The target is the anti-sigma factor antagonist from Proteinivorax.

Target sequence: MNIKFIYENNCIIAVVDGELDHHTGGKVREKLKKEIEKDLASNLIIDCEKLKFMDSSGLGVILGRYKELSAKDCNLILSGLRPNIKKVINLSGVDKIIKCYPDLNSAKSAVKEEY

Starting minibinder sequence: PEEIFEKMLEALKQAKSDDERFRIYIKIFFEAPENGLGKEVFERLVSEAKNPEIRRALFILFDALEEERRQ

Computed backbone of the complex, before any changes:
Amino acid sequence: MNIKFIYENNCIIAVVDGELDHHTGGKVREKLKKEIEKDLASNLIIDCEKLKFMDSSGLGVILGRYKELSAKDCNLILSGLRPNIKKVINLSGVDKIIKCYPDLNSAKSAVKEEY
Amino acid sequence: PEEIFEKMLEALKQAKSDDERFRIYIKIFFEAPENGLGKEVFERLVSEAKNPEIRRALFILFDALEEERRQ
């Protein structure tokens, strides 16, 4: 599991590569929390194009960051969800509270227009 | 704390869309487990949800948030 951060236009873009589950979730959680605490942007985009698998533990990591960002009047956005992960997001109803876009460029365009 | 929780349950009854309901569910789950009421709250929400799809979503959300809390 690898995570890379890109900073641009009031966004932190977290590019996740690998699997997000109970084994990897702790490290991903801590890295995302540290970036959020820096207060360098009002938007966190998690780019999931290379995210191969996510279970309920991984969903918890995402929801925890949603809570943290919401408390700061900041936004959490997902992009590039693969079909298997998009299913989990849809079944849980999370896509009703977290905006999801088909790719990173769409997510960046939406943030630029709104914020 | 119980007064705030009951207000959220009342807001849930007044919700007019699934989007609004899910925002309230998430808020309830984040606050209830810290008060020691997480399982009881979950059971109340499931018992009041007549739509099978909403019940399934509640199970997934509860499991995810319990996993997050254990960290």

Every structure and effect described here comes from computational prediction, not from measurement.

The first mutant changes the binder's D to E at position 19 and I to Q at position 60, and is predicted to impair binding. E19 still lies against target K96, but Q60 keeps only target S92, whereas I60 also reaches L91. A polar amide probably suits that leucine poorly, although the two changes are not separated.

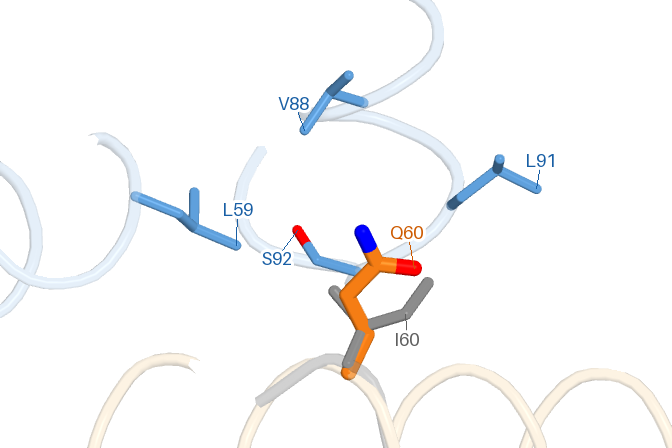
I to Q at position 60, with the old side chain in gray, the new one in orange and target L59, V88, L91 and S92 in blue. These views use one predicted model apiece and draw its polar contacts as dashes; the text counts only contacts that most of the models share.

Changing F to H at position 30 and E to F at position 34, both in helix 2, comes out behind in the prediction. Residue 30 exchanges target L63 for Y66 and adds a backbone hydrogen bond with K67, while binder F22 loses target G93. Neither residue at 34 makes a steady contact, so poorer nonpolar packing is a plausible cause.

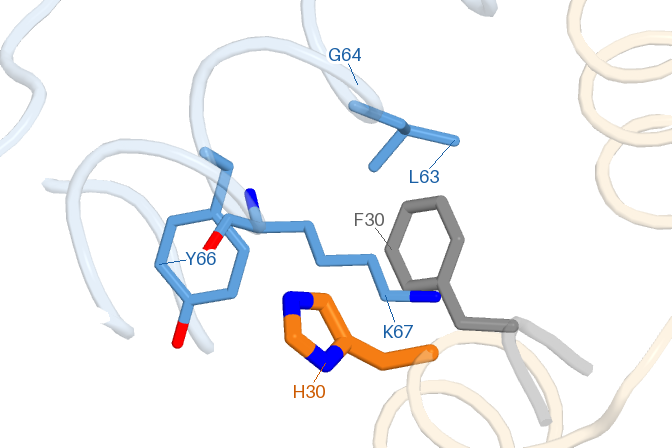
F to H at position 30, beside target L63, G64, Y66 and K67.

A mutant with F to L at position 22 and Q to N at position 71 is predicted to be harmful. L22 still meets target G93 and K96, and the terminal N71 still meets target R29. Both side chains are smaller, but the contacts do not explain the result.

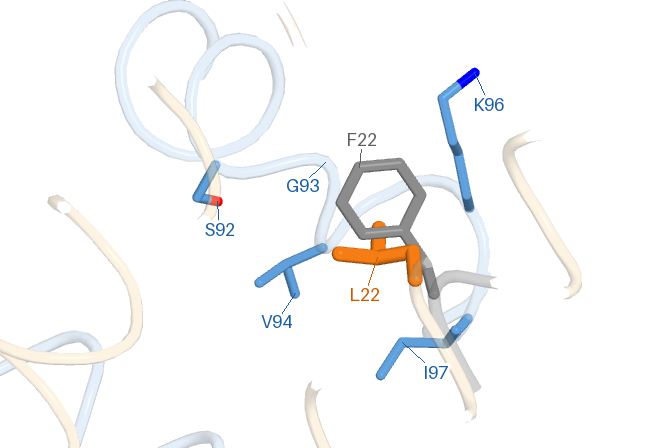
F to L at position 22, near target G93, K96 and I97.

The change of A to P at position 64 is predicted to be severely damaging. A64 rests against target L59 from within helix 4, and the mutant cannot be placed reliably on the target. Proline lacks a backbone amide hydrogen and probably disrupts the helix.

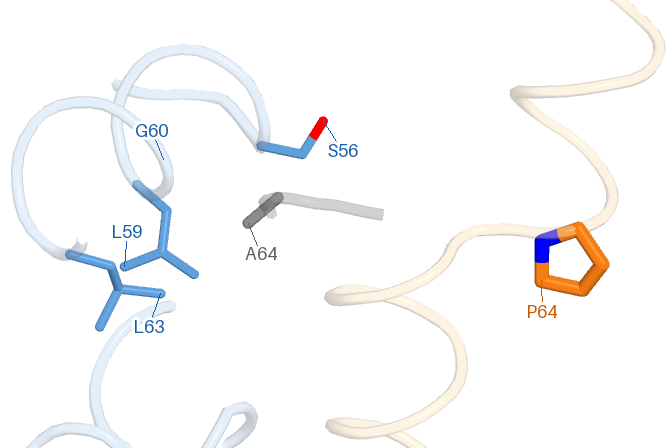
A to P at position 64, laid onto the earlier design's pose, with target S56, L59, G60 and L63.

Changing I to L at position 26 is predicted to improve binding greatly. I26 touches only target I97, whereas L26 spans L63, Y66 and I97, and binder F22 now reaches I97 too. Moving the branch one carbon away from the backbone appears to fit helix 2 more closely to this hydrophobic patch. This mutant becomes the best design so far.

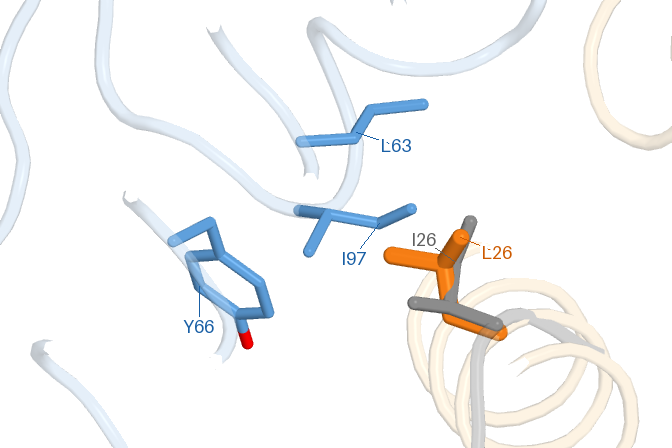
I to L at position 26, among target L63, Y66 and I97.

With L26 in place, A to S at position 57 and D to G at position 63 come out behind in the prediction. S57 adds a hydrogen bond to the backbone of target L91, but G63 loses the aspartate's bond to target S56. Binder L26 also loses target L63, and binder E34 its salt bridge with target K67. Both new residues favor helices less, which may unsettle helix 4.

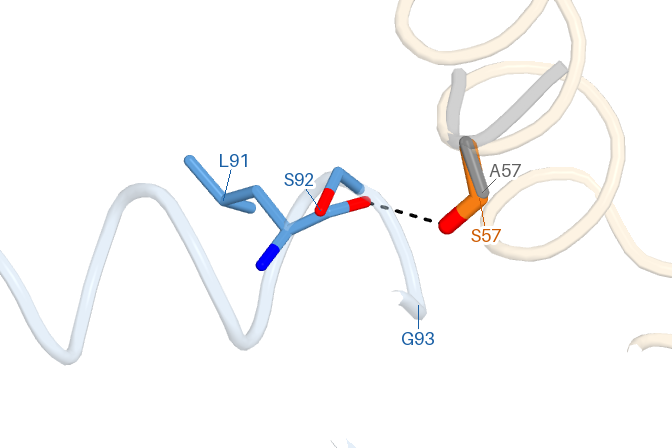
A to S at position 57, beside target L91, S92 and G93.

Together, D to Q at position 18 and R to I at position 23 are predicted to be very harmful. Residue 18 leaves target K96, and residue 23 remains marginal. Despite new contacts from binder D19 and F30, L26 loses target L63 and Y66 and F22 loses target I97, suggesting that the cost lies in the hydrophobic patch.

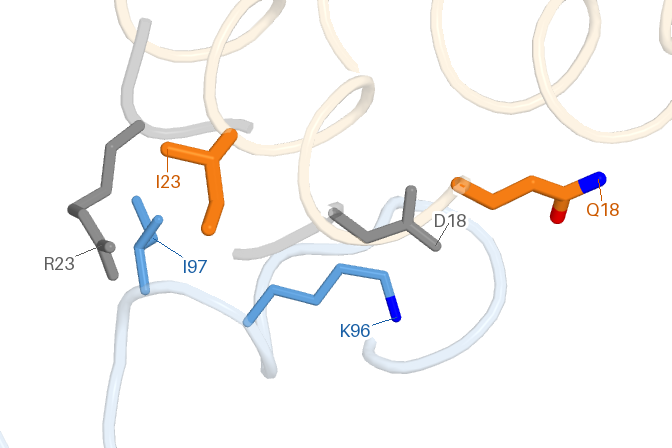
D to Q at position 18 and R to I at position 23, with target K96 and I97.

Changing D to S at position 19 and A to L at position 64 is predicted to impair binding sharply. The original residues meet target K96 and L59, respectively, but no dependable arrangement emerges for the mutant. Leucine may be too bulky where helix 4 approaches the target, though S19 could contribute.

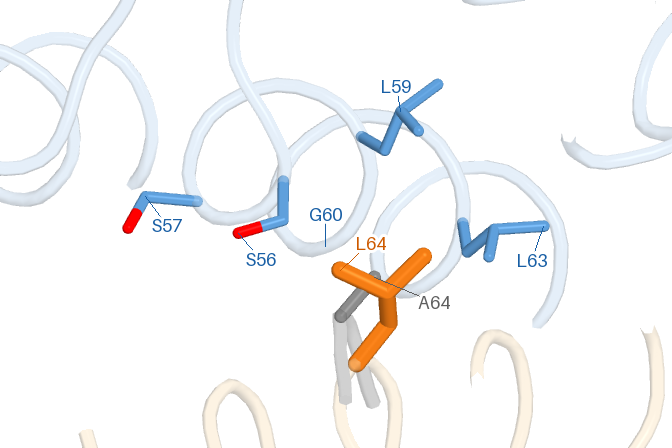
A to L at position 64, near target S56, L59, G60 and L63.

The mutant carrying A to G at position 57 and E to A at position 67 falls far behind in the prediction. Binder A67 keeps the contact with target S57, but G57 only grazes the L91 and S92 surface where alanine sits against S92. Binder L26, F22 and D63 each lose a partner too. Removing the methyl group may both leave a gap and loosen the helix.

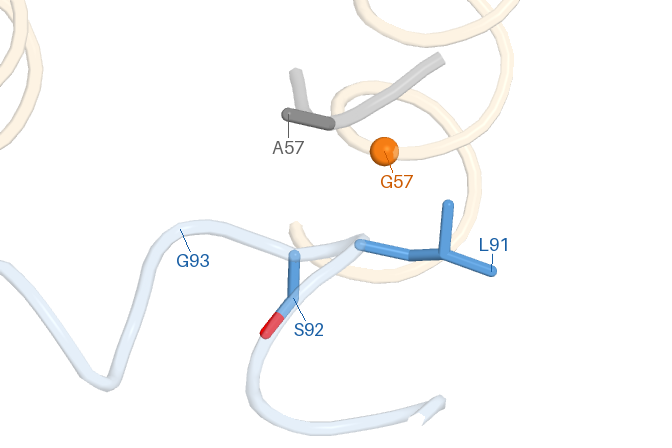
A to G at position 57, facing target L91, S92 and G93.

Changing R to K at position 23 and D to Y at position 63 is predicted to be advantageous. K23 settles against target I97, which arginine only brushes, perhaps using the nonpolar stretch of its side chain. Y63 gives up the hydrogen bond to target S56, while binder E67 gains one to target S57. Neither change can be credited alone, and both enter the best design so far.

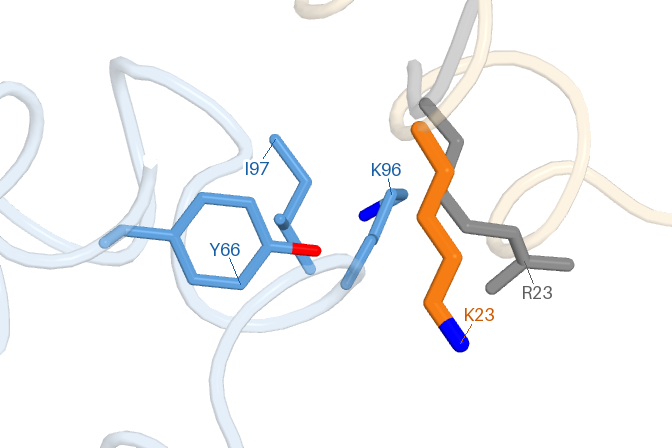
R to K at position 23, with target Y66, K96 and I97.

The pairing of D to A at position 19 with L to F at position 26 is predicted to be highly damaging. A19 retains little of the contact with target K96. F26 keeps leucine's partners, but binder F22 loses target I97 and F30 loses target Y66, so the larger ring may displace its neighbors.

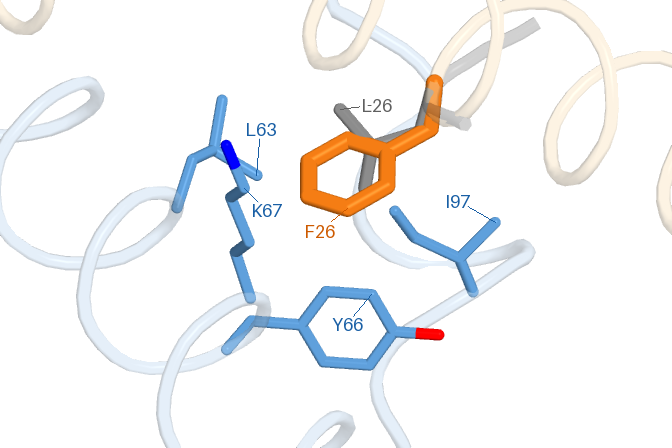
L to F at position 26, among target L63, Y66, K67 and I97.

Combining F to Y at position 22 with A to G at position 57 comes out far behind in the prediction. Y22 retains target G93 and K96 but loses I97, and G57 again has only a faint contact with target L91 and S92. Packing appears to suffer on both helices.

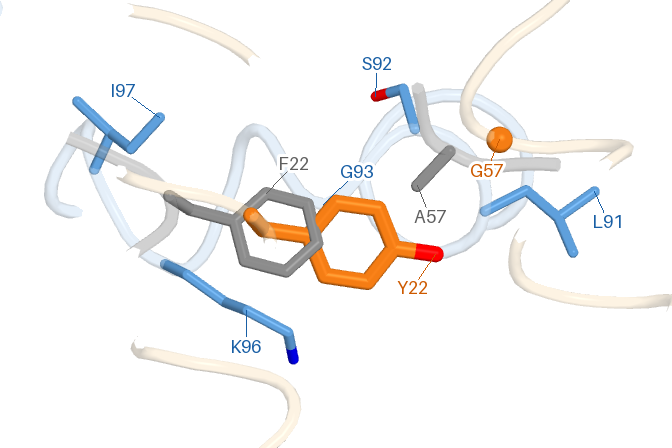
F to Y at position 22 and A to G at position 57, with target L91, S92, G93, K96 and I97.

A mutant with F to Y at position 22 and L to V at position 58 is predicted to impair binding greatly. Here Y22 keeps phenylalanine's partners and forms hydrogen bonds to the backbone of target S92, G93 and V94, while binder L26 loses target L63. Residue 58 has no stable target contact before or after, so any effect from it is probably indirect.

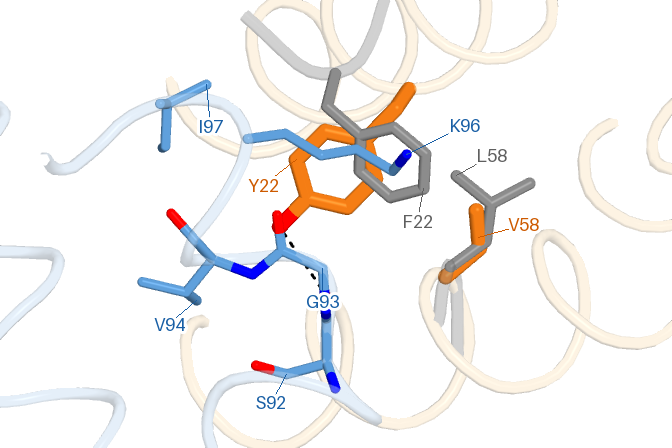
F to Y at position 22 and L to V at position 58, with target S92, G93, V94, K96 and I97.

On its own, F to Y at position 22 is predicted to be very harmful, so the added hydroxyl suffices for a large loss. The same backbone hydrogen bonds form, but binder L26 loses target L63 and Y66. Accommodating the hydroxyl may shift helix 2 and strip water from a polar group, costs that the new bonds apparently do not repay.

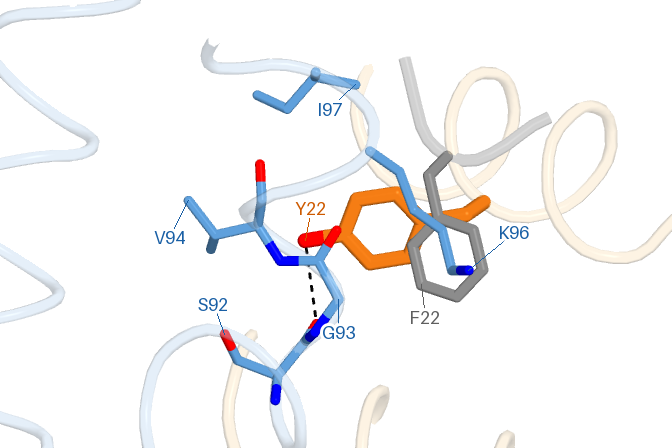
F to Y at position 22, beside target S92, G93, V94, K96 and I97.

Changing A to E at position 64 is predicted to be severely damaging. Alanine's contact with target L59 gives way to a complex with no reliable geometry. Taken with the proline and leucine mutants, this suggests that the site needs a small residue that also supports a helix.

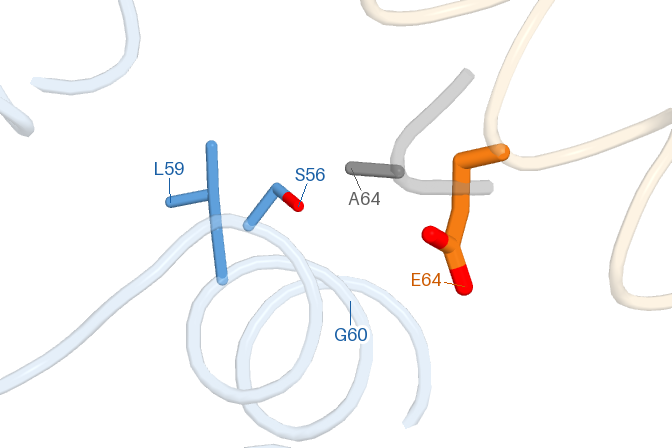
A to E at position 64, laid onto the earlier design's pose, with target S56, L59 and G60.

The changes of D to E at position 19 and E to R at position 34 are predicted to be tolerated, leaving the design about level. E19 draws back from target K96 and R34 loses the salt bridge with target K67, while binder D18 gains one with K96. These exchanges may offset one another, and neither change is carried forward.

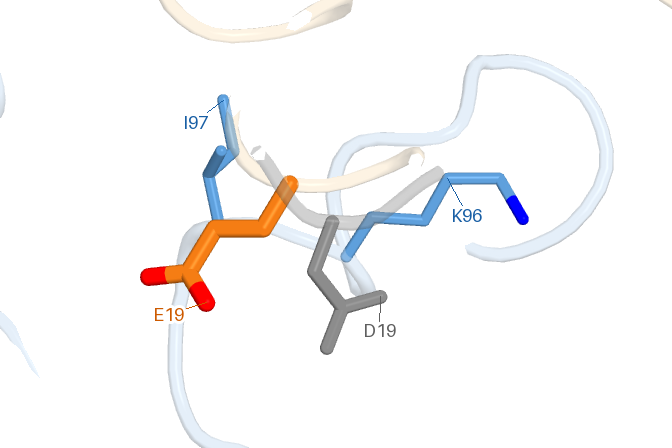
D to E at position 19, near target K96 and I97.

Changing F to L at position 30 and E to Q at position 68 comes out far behind in the prediction. Residue 30 shifts its packing from target Y66 and K67 to L63 and Y66. Neutral Q68 keeps target G60 but loses the salt bridges to R29 and R65. Leaving those arginines without their acidic partner is a likely cost, although no mutant isolates it.

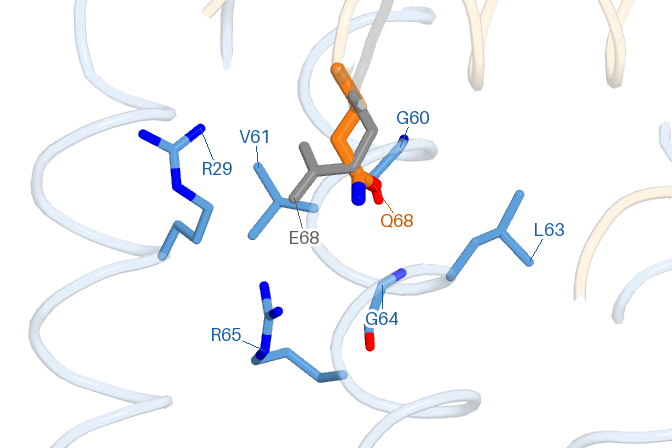
E to Q at position 68, with target R29, G60, G64 and R65.

A mutant with D to K at position 18 and L to V at position 65 is predicted to be helpful. K18 still lies against target K96 despite their like charges, and V65 largely withdraws from target L63. Binder F30 moves from target Y66 to L63, binder L61 leaves target S92 and reaches I97, and binder E68 adds target G64, while the salt bridge from binder E34 is lost. The smaller valine may let its neighbors settle more closely, but the changes are not tested separately. Both are kept.

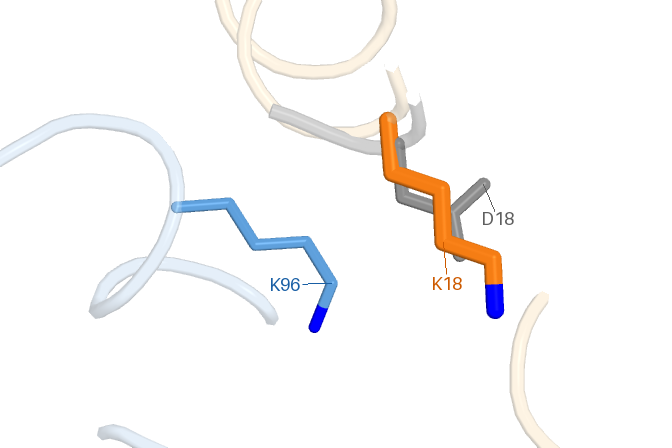
D to K at position 18, beside target K96.

This mutant is the best design overall. It differs from the start by K18, K23, L26, Y63 and V65, comes out far ahead of it in the prediction, and has a confidently modelled interface.

Final sequence: PEEIFEKMLEALKQAKSKDERFKIYLKIFFEAPENGLGKEVFERLVSEAKNPEIRRALFILFYAVEEERRQ

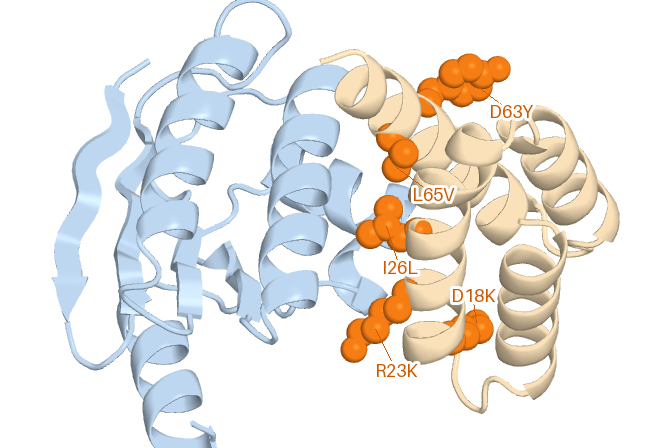
The final complex, with the target in pale blue, the binder in pale orange and the side chains that differ from the start as orange spheres.

The predictions favor a binder that covers target L63, Y66 and I97 with closely fitted nonpolar side chains: F22, L26 and F30 from helix 2 and L61 from helix 4, with K23 alongside. The clearest preferences are leucine over isoleucine at position 26 and phenylalanine over tyrosine at position 22. Along helix 4, they favor alanine at 64 against target L59 and, on the evidence of paired changes, alanine at 57 and isoleucine at 60 against the target's L91 and S92 surface, and glutamate at 68 to pair with target R29 and R65.

The polar contacts of binder positions 34 and 63 appear dispensable, and lysine at 18 with valine at 65 is favored as a pair. The changes to avoid are proline, bulk or charge at 64, and probably glycine at 57, an aromatic ring at 26 and loss of the negative charge at 68. Extra hydrogen bonds are not expected to help when they come at the expense of the hydrophobic fit.